# Side-chain swaps in an antibody Fv against a CheX-like protein

The target was a chemotaxis phosphatase CheX-like domain-containing protein from an unclassified Helicobacter.

Target sequence: MEILQKALLCAIKDTLNVSMIEDKIPLKRAFVSKIRLDSRTFYIATNKALLLKFALDFLNEENPSNDTLIDISKEMANIAIGKAKVLYEESGIVLKLGIPEFIGNKIINNYNKCIGYKSQNMRCSIYEI

Starting Fv, numbered sequentially along each chain: VH: QVQLKESGPGLVAPSQSLSITCTVSGFSLNSPVINWVRQPPGKGLEWLGMIYANGNTSYNSALKSRLSISKDNSKSQVFLKMNSLHTDDTARYYCARRKSWGLAYWGQGTTLTVSS VL: DIQMTQSPASLSASVGETVTITCRASGNIEKRLAWYQQKQGKSPQLLVYYASKLKDGVPSRFSGSGSGTQYSLKINSLQPEDFGSYYCQHSSFFGATFGGGTKLEIK

In silico complex, binder last:
């Protein structure tokens, strides 16, 4: 079971009025933030449409700067890892978390696992490297 | 002209329930996140919870079992309810609207006294 | 949950001095930290968000800085209207936590 998938979908559902469904089509260019969970590395990719929805609905910003979009991308990664940490600690497992790092607006071609989600034109994906 | 105004009962007995209303104007509740914050006399600020545009809520974990936040978008009102009141719940209660990563708009607050 | 430790709890300074108030987070909060000023009998007012961004209309003598777990609010050339209480706040998509506050008294 992918705890990060559940955490990301819950964050989107809880903070936005958006229900995401699985998307088999690879996400193209997106804002990508990297996080580390002990020795494992994950990329959280979110497209601009989804970031703009967060900016409007949560931050009340209709015309967010690029820096704001980057910050939302990093917070999405941080939320996913934070929920995973809580679940593992309830099981007695302590995880070392890395600081989220924005690594660019790009396409991800080299990864071990990927799962994607969409609602209309809003899309996100989780990659394990 | 973003404005928020809290109204509540003023004085409530212990073990009873609190209901405070935040009435907003100058914006629609369809979009912004509204937060509740309290401040006991002579003490600091304590975040209580928030209600998202979609009506979902998040609460201070220490108080979650006693709190309920709801809203009525057509009446421009957000409601804070708290059960099983204690004298320690005596405080000034504020509603506030998020802008960016801060609470940019605050009501004047309303005082609740919990006393026998 | 993130805990915020704010220091000092109280501070006295003269007009024209520079003061610094600090907040330490119990974990990395990625600059999602705001600073508020609260004058006696008034609602809090936002000064700084995202650690270092000044809200419109706030005097430039206020500045925020920090990253990771350590954050500061600096007030240069203290003015009489700056006395009151100051609070830091971490926020995220799921919640918020205030620091314990700093009471700033002007000598």
């Amino acid at each position: 079971m992918e705890i990060l998938q559940k955490a990301l979908l819950c964050a989107i559902k809880d903070t936005l009025n958006v229900s995401m469904i699985e998307d088999k089509i690879p996400l193209k260019r997106a804002f990508v933030s990297k996080i580390r969970l002990d020795s494992r590395t994950f990329y959280i990719a979110t497209n601009k449409a989804l970031l703009l929805k967060f900016a409007l609905d949560f931050l009340n910003e209709e015309n967010p700067s690029n820096d704001t979009l980057i910050d939302i991308s990093k917070e999405m990664a941080n939320i996913a890892i934070g929920k995973a940490k809580v679940l593992y600690e309830e099981s007695g497992i302590v995880l070392k978390l890395g600081i989220p790092e924005f690594i660019g607006n790009k396409i991800i071609n080299n990864y071990n696992k990927c799962i994607g989600y969409k609602s209309q034109n809003m899309r996100c994906s989780i990659y394990e490297i | 002209q973003v404005q928020l105004k809290e109204s509540g009962p003023g004085l409530v007995a212990p073990s009873q329930s609190l209901s405070i209303t935040c009435t907003v104007s100058g914006f629609s509740l369809n979009s912004p996140v509204i937060n509740w914050v309290r401040q006991p006399p002579g003490k600091g600020l304590e975040w209580l919870g928030m209600i998202y545009a979609n009506g979902n809520t998040s609460y201070n974990s220490a108080l979650k079992s006693r709190l309920s936040i709801s809203k009525d978008n057509s009446k421009s009102q957000v409601f804070l309810k708290m059960n099983s009141l204690h004298t320690d719940d005596t405080a000034r209660y504020y509603c506030a609207r998020r802008k960016s990563w801060g609470l940019a708009y605050w009501g004047q607050g309303t005082t609740l006294t919990v006393s026998s | 949950d993130i805990q915020m430790t704010q220091s000092p709890a109280s501070l006295s300074a003269s007009v024209g001095e520079t003061v610094t108030i600090t907040c330490r987070a119990s974990g990395n909060i990625e600059k999602r930290l705001a600073w508020y000023q609260q004058k006696q009998g008034k609602s809090p007012q936002l000064l700084v968000y995202y650690a270092s961004k000044l809200k419109d209309g706030v005097p430039s003598r206020f500045s925020g800085s920090g990253s990771g777990t350590q954050y500061s609010l600096k007030i240069n050339s203290l003015q009489p209207e700056d006395f009151g209480s100051y609070y830091c706040q971490h926020s995220s998509f799921f919640g918020a936590t205030f620091g314990g506050g700093t009471k700033l008294e002007i000598k």

Every structure and every judgment of binding below was computed, and none was measured.

## VH N30T + S31T

With VH N30T + S31T, the modelled complex seemed about as tightly bound as the starting one, which remained the baseline. Neither residue at VH 30 held a steady contact. VH S31 had grazed target L56, D57 and N60, and threonine still grazed the latter two. VH N54 lost its packing against target L16 at no evident cost.

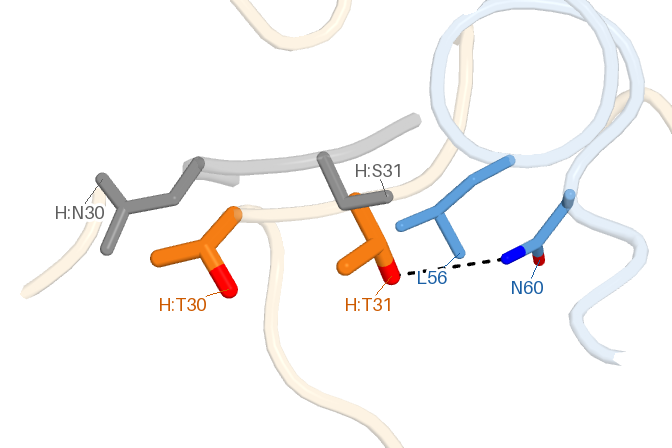
VH N30T + S31T near target L56 and N60, with old side chains gray, new ones orange and target residues blue. Each close-up shows one of several predicted models, with close polar atoms joined by dashes; some don't hold up in repeat predictions, and the text doesn't count them.

## VH V33Y + R98F

The VH V33Y + R98F candidate was predicted to bind less tightly than the baseline and was dropped. Both original residues had rested against target F58, and the candidate could not be placed reliably. The added rings may have crowded that phenylalanine, although neither swap was tested alone.

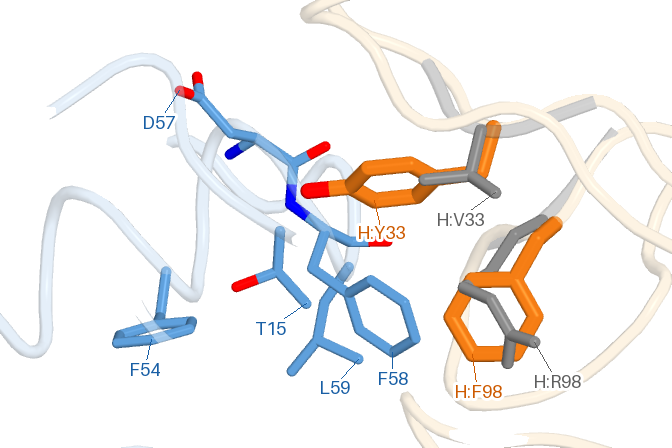
VH V33Y + R98F overlaid on the baseline pose, with target T15, F54, D57, F58 and L59.

## VH W101S + VL Y50V + VL F93Y

VH W101S + VL Y50V + VL F93Y made a far worse predicted binder, which was discarded. VH W101 had lain against target F58, L59 and D71 and hydrogen-bonded to D71. VL Y50 had also touched D71, while VL F93 had covered target F54, F58, E75 and I79.

No dependable pose emerged. Removing two aromatic side chains probably sacrificed buried surface, and the new hydroxyl at VL 93 may have suited its largely nonpolar surroundings poorly.

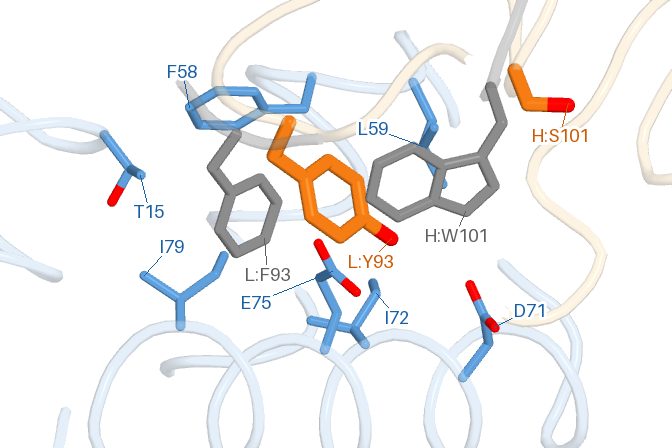
VH W101S + VL F93Y with target T15, F58, L59, D71, I72, E75 and I79.

## VH S31Y

Once VH S31Y was made, the predicted interaction stayed much as in the baseline, and the swap was not kept. Where serine had only brushed target L56, D57 and N60, tyrosine packed against L56 and made a backbone hydrogen bond to N60. These extra contacts brought no apparent benefit.

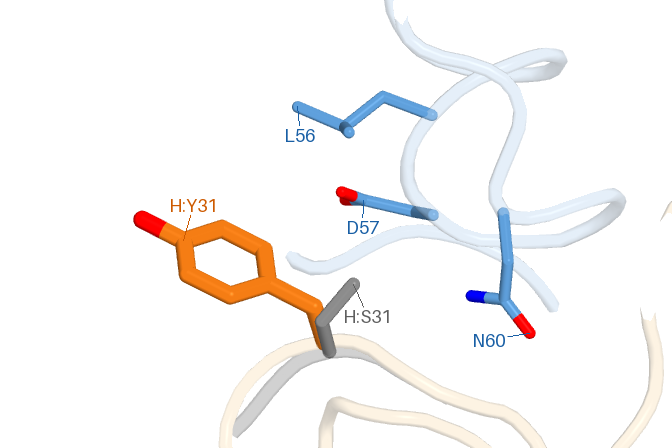
VH S31Y beside target L56, D57 and N60.

## VH N56D + VL F93N + VL F94L

With VH N56D + VL F93N + VL F94L in place, the Fv was expected to bind far worse, so the baseline stood. VH N56 had hydrogen-bonded to the backbone of target D14. VL F93 had covered the patch around target F54 and F58, and VL F94 had met target A11, I79 and K83.

The candidate's placement was too uncertain to read new contacts. Plausibly, aspartate brought an unwelcome charge near target D14, while the smaller VL residues left nonpolar surface uncovered.

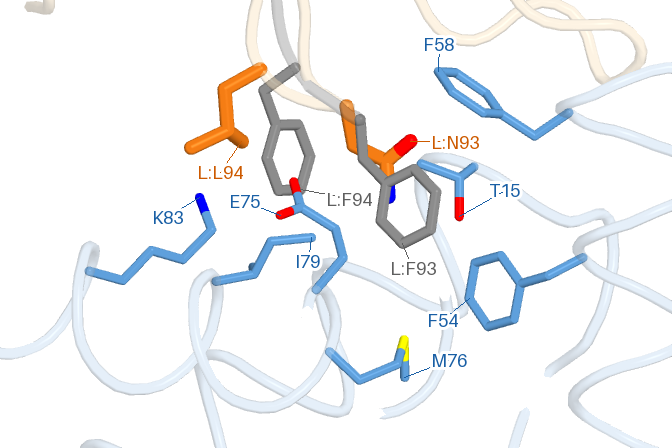
VL F93N + F94L overlaid on the baseline pose, with target T15, F54, F58, E75, M76, I79 and K83.

## VH S31T + VH P32G + VL S92G

For predicted binding, VH S31T + VH P32G + VL S92G was beneficial, and this candidate became the baseline. VH 31 kept its glancing contacts, and VH 32 went from brushing target D57 to brushing N60. VL 92 gave up faint contacts with target F58 and E75, and VL F94 left target A11.

These contacts did not explain the gain. Glycine permits backbone shapes that other residues disfavor, so the loops may have settled more comfortably.

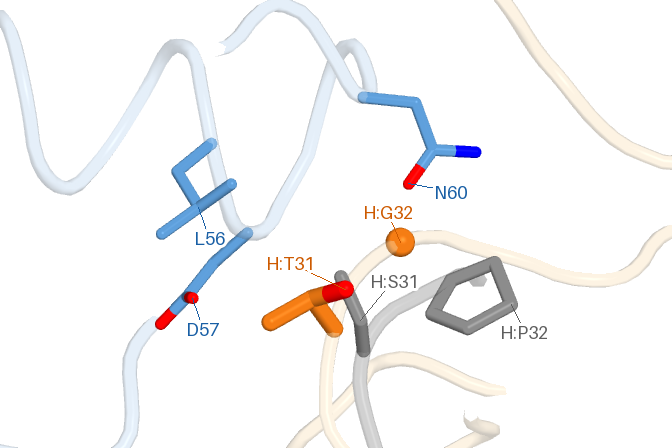
VH S31T + P32G near target L56, D57 and N60.

## VH W101F

With VH W101F, the modelled complex seemed more tightly bound, and the swap was carried forward. By this stage the tryptophan packed only against target L59, a contact that phenylalanine preserved. VH T31 and V33 gained backbone hydrogen bonds to target N60, and VL Y50 bonded to the backbone of target D67, while VL F94 lost target T15.

The smaller ring may have let neighboring loops seat better while still covering the leucine, which the serine tried earlier could hardly have done.

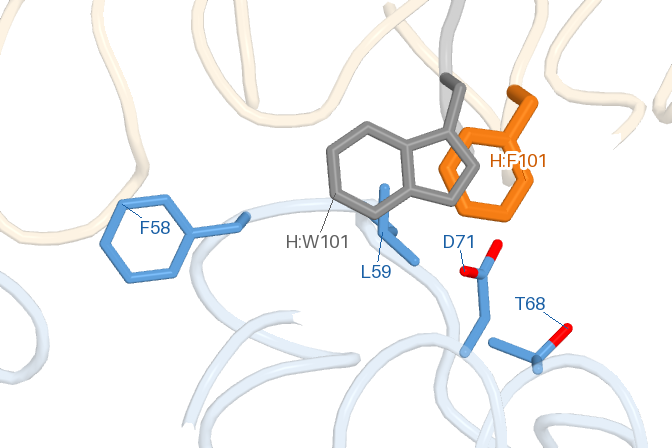
VH W101F with target F58, L59, T68 and D71.

## VH R98A + VL F94V

The VH R98A + VL F94V candidate was predicted to bind far less tightly than the baseline and was set aside. VH R98 had packed against target L59 and hydrogen-bonded to the backbone of F58. VL F94 had by then come to rest on target F54, F58, E75 and I79. The candidate had no trustworthy pose, but shortening both side chains probably hollowed out the center of the interface.

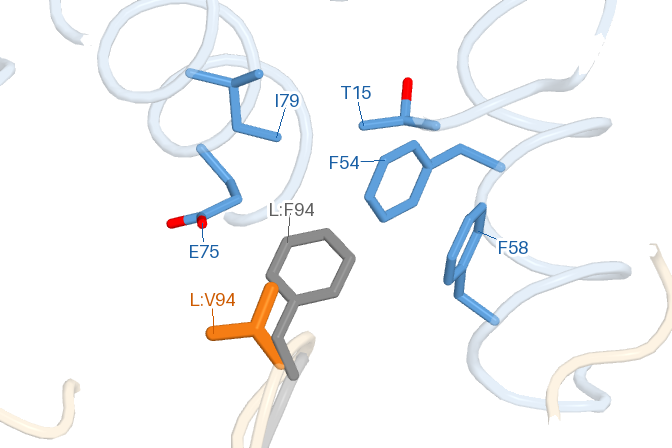
VL F94V overlaid on the baseline pose, with target T15, F54, F58, E75 and I79.

## VL R32Y + S91L

VL R32Y + S91L gave a better predicted binder and the next baseline. VL R32 had formed a salt bridge with target D71, whereas tyrosine both hydrogen-bonded to that aspartate and packed against it. VL 91 had no steady contact before or after. Hydrogen bonds from VH R98, VL Y50 and VL K53 to target F58, D67 and S65, respectively, disappeared.

A ring with a hydroxyl may have suited target D71 better than a flexible charged side chain, though an indirect contribution from the leucine could not be excluded.

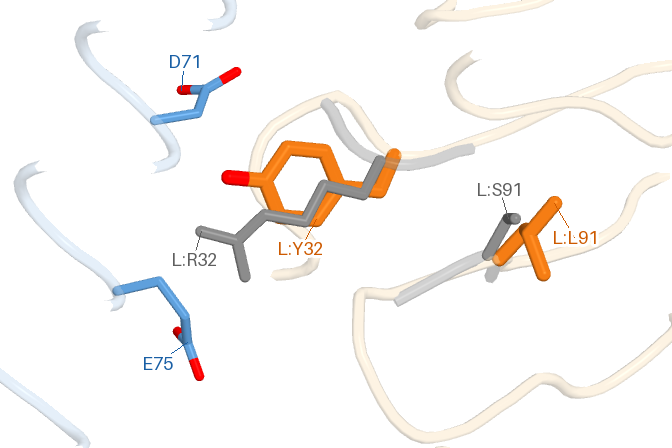
VL R32Y + S91L with target D71 and E75.

## VH T31S

Once VH T31S was made, predicted binding was essentially preserved, and the baseline kept its threonine. Both residues hydrogen-bonded to target N60 through the backbone, which presumably made the methyl group dispensable.

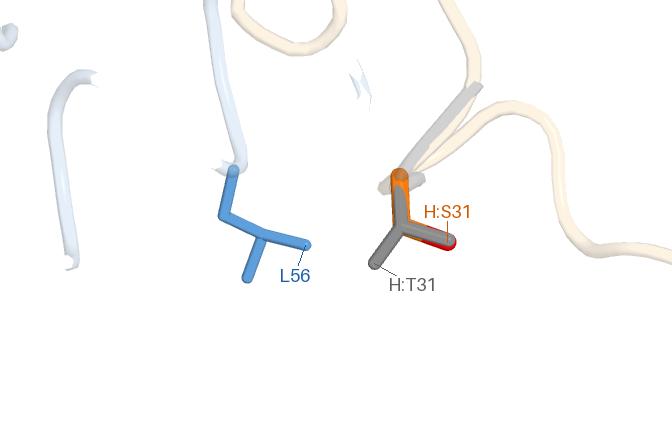
VH T31S beside target L56.

## VH S100Y

With VH S100Y in place, the Fv was expected to bind far worse, and the swap was rejected. Serine had shared a backbone-to-backbone hydrogen bond with target L59, but tyrosine merely skimmed L59 and E61. VH V33 also lost its bond and packing with target N60, and VH R98 came away from L59.

Because this swap came alone, the loss could be assigned to it. The bulky ring probably prevented the two backbones from approaching closely.

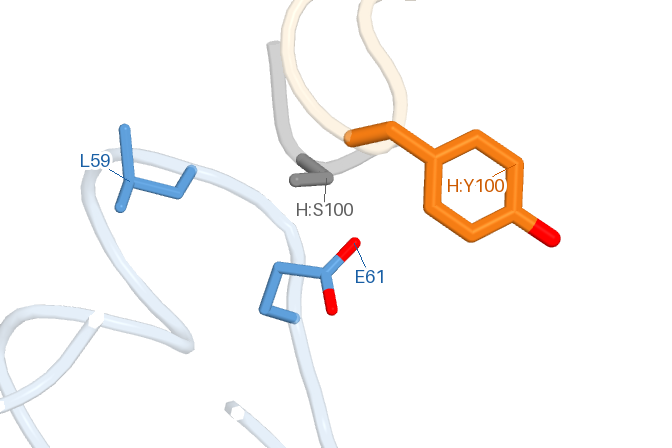
VH S100Y with target L59 and E61.

## VH V33L + VH R98G + VL Y50W

For predicted binding, VH V33L + VH R98G + VL Y50W was strongly detrimental, and the baseline was retained. In a shifted pose, VH L33 touched target T15 and F58 but lacked valine's hold on N60. VH G98 only grazed target F58, where arginine had packed against L59. VL W50 lay against target D71 and K74 without tyrosine's hydrogen bond to D71.

VL Y32 gained contacts with target E75, and VL F93 with I79, but VH T31 lost its bond to N60 and VH A53 let go of D57. The new contacts apparently could not replace the VH grip on this stretch.

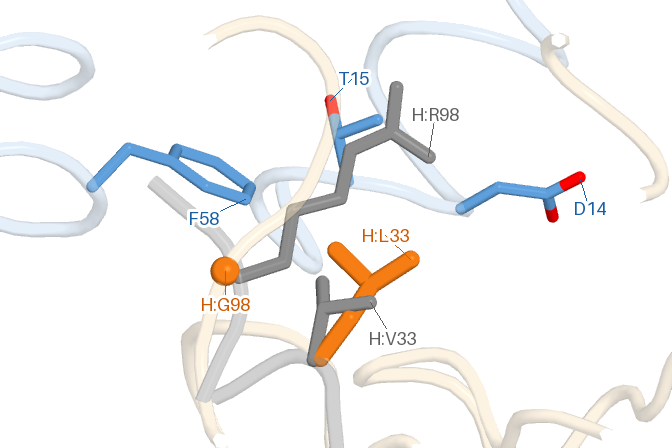
VH V33L + R98G with target D14, T15 and F58, the baseline overlaid on the candidate's pose.

## VH T31D + VL Y32W

With VH T31D + VL Y32W, the modelled complex seemed much more loosely bound, and neither swap was kept. VH 31 lost its backbone bond to target N60 and only brushed L56. VL 32 traded its bond and packing with target D71 for packing against E75. VH V33 lost target N60, and VH A53 lost its backbone bond with D57.

Aspartate may have been repelled by target D57, and tryptophan lacked tyrosine's hydroxyl. Either or both could have caused the decline.

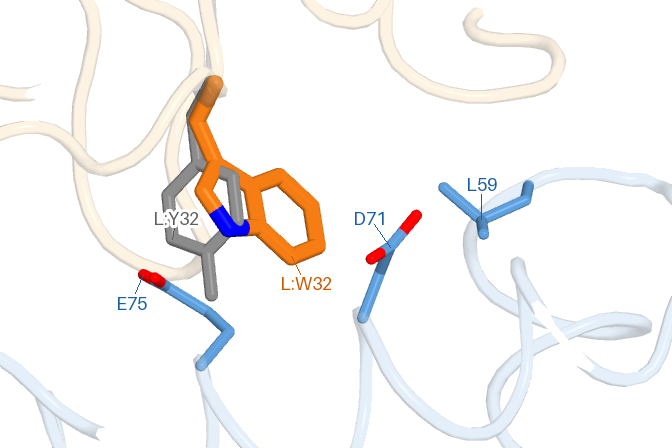
VL Y32W with target L59, D71 and E75, the baseline overlaid on the candidate's pose.

## VH T31S + VH A104D + VL L33V

The VH T31S + VH A104D + VL L33V candidate was predicted to bind more tightly than the baseline and replaced it. VH 31 exchanged its backbone bond to target N60 for light contact with L56 and N60. Neither VH 104 nor VL 33 touched the target steadily, before or after. Target N60 changed partners, leaving VH V33 and R97 for a backbone bond from VH R98 and packing from VH K99.

Since VH T31S alone had been neutral, the other swaps probably contributed, perhaps by adjusting loop shape.

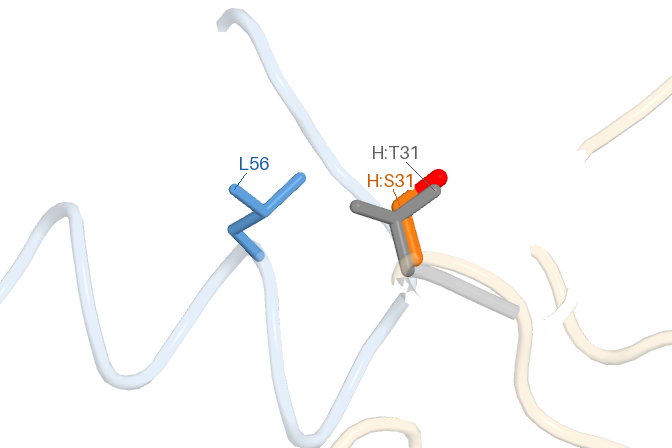
VH T31S near target L56.

## The resulting design

That last candidate was the best overall, with far better predicted binding than the start and a confidently modelled interface. It carried VH P32G + W101F + A104D and VL R32Y + L33V + S91L + S92G, with VH 31 back at serine.

Final sequence: VH: QVQLKESGPGLVAPSQSLSITCTVSGFSLNSGVINWVRQPPGKGLEWLGMIYANGNTSYNSALKSRLSISKDNSKSQVFLKMNSLHTDDTARYYCARRKSFGLDYWGQGTTLTVSS VL: DIQMTQSPASLSASVGETVTITCRASGNIEKYVAWYQQKQGKSPQLLVYYASKLKDGVPSRFSGSGSGTQYSLKINSLQPEDFGSYYCQHLGFFGATFGGGTKLEIK

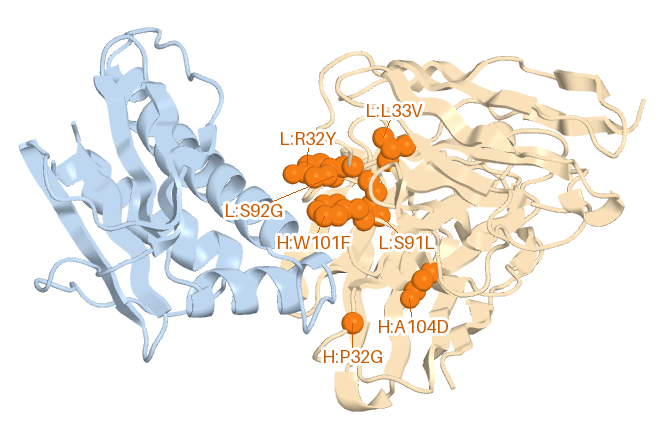
The whole final complex, with the target pale blue, the Fv pale orange and side chains that differ from the start as orange spheres.

## What the target wanted

The predictions favored aromatic cover for the helical surface around target F54, F58, L59, I72 and I79. Phenylalanines at VL 93, VL 94 and VH 101 supplied it, supported by VH V33, Y52 and R98. Among these, only the preference for phenylalanine over tryptophan at VH 101 was isolated.

Around that core, the favored design offered target D71 hydrogen-bonding tyrosines at VL 32 and 50, and paired VL E30 with target K74. Small residues, VH A53 and S100, met the backbones of target D57 and L59, while VH N54 and N56 bonded to those of T15 and D14. VH 31 tolerated serine, threonine or tyrosine, and some gains came with swaps that made little direct contact.

The predictions argued most directly against a bulky ring at VH 100. They also disfavored combinations that stripped the central aromatics, replaced VH R98, enlarged VH 33, put tryptophan at VL 32 or 50, or placed aspartate at VH 31 or 56 near the target's own acidic residues.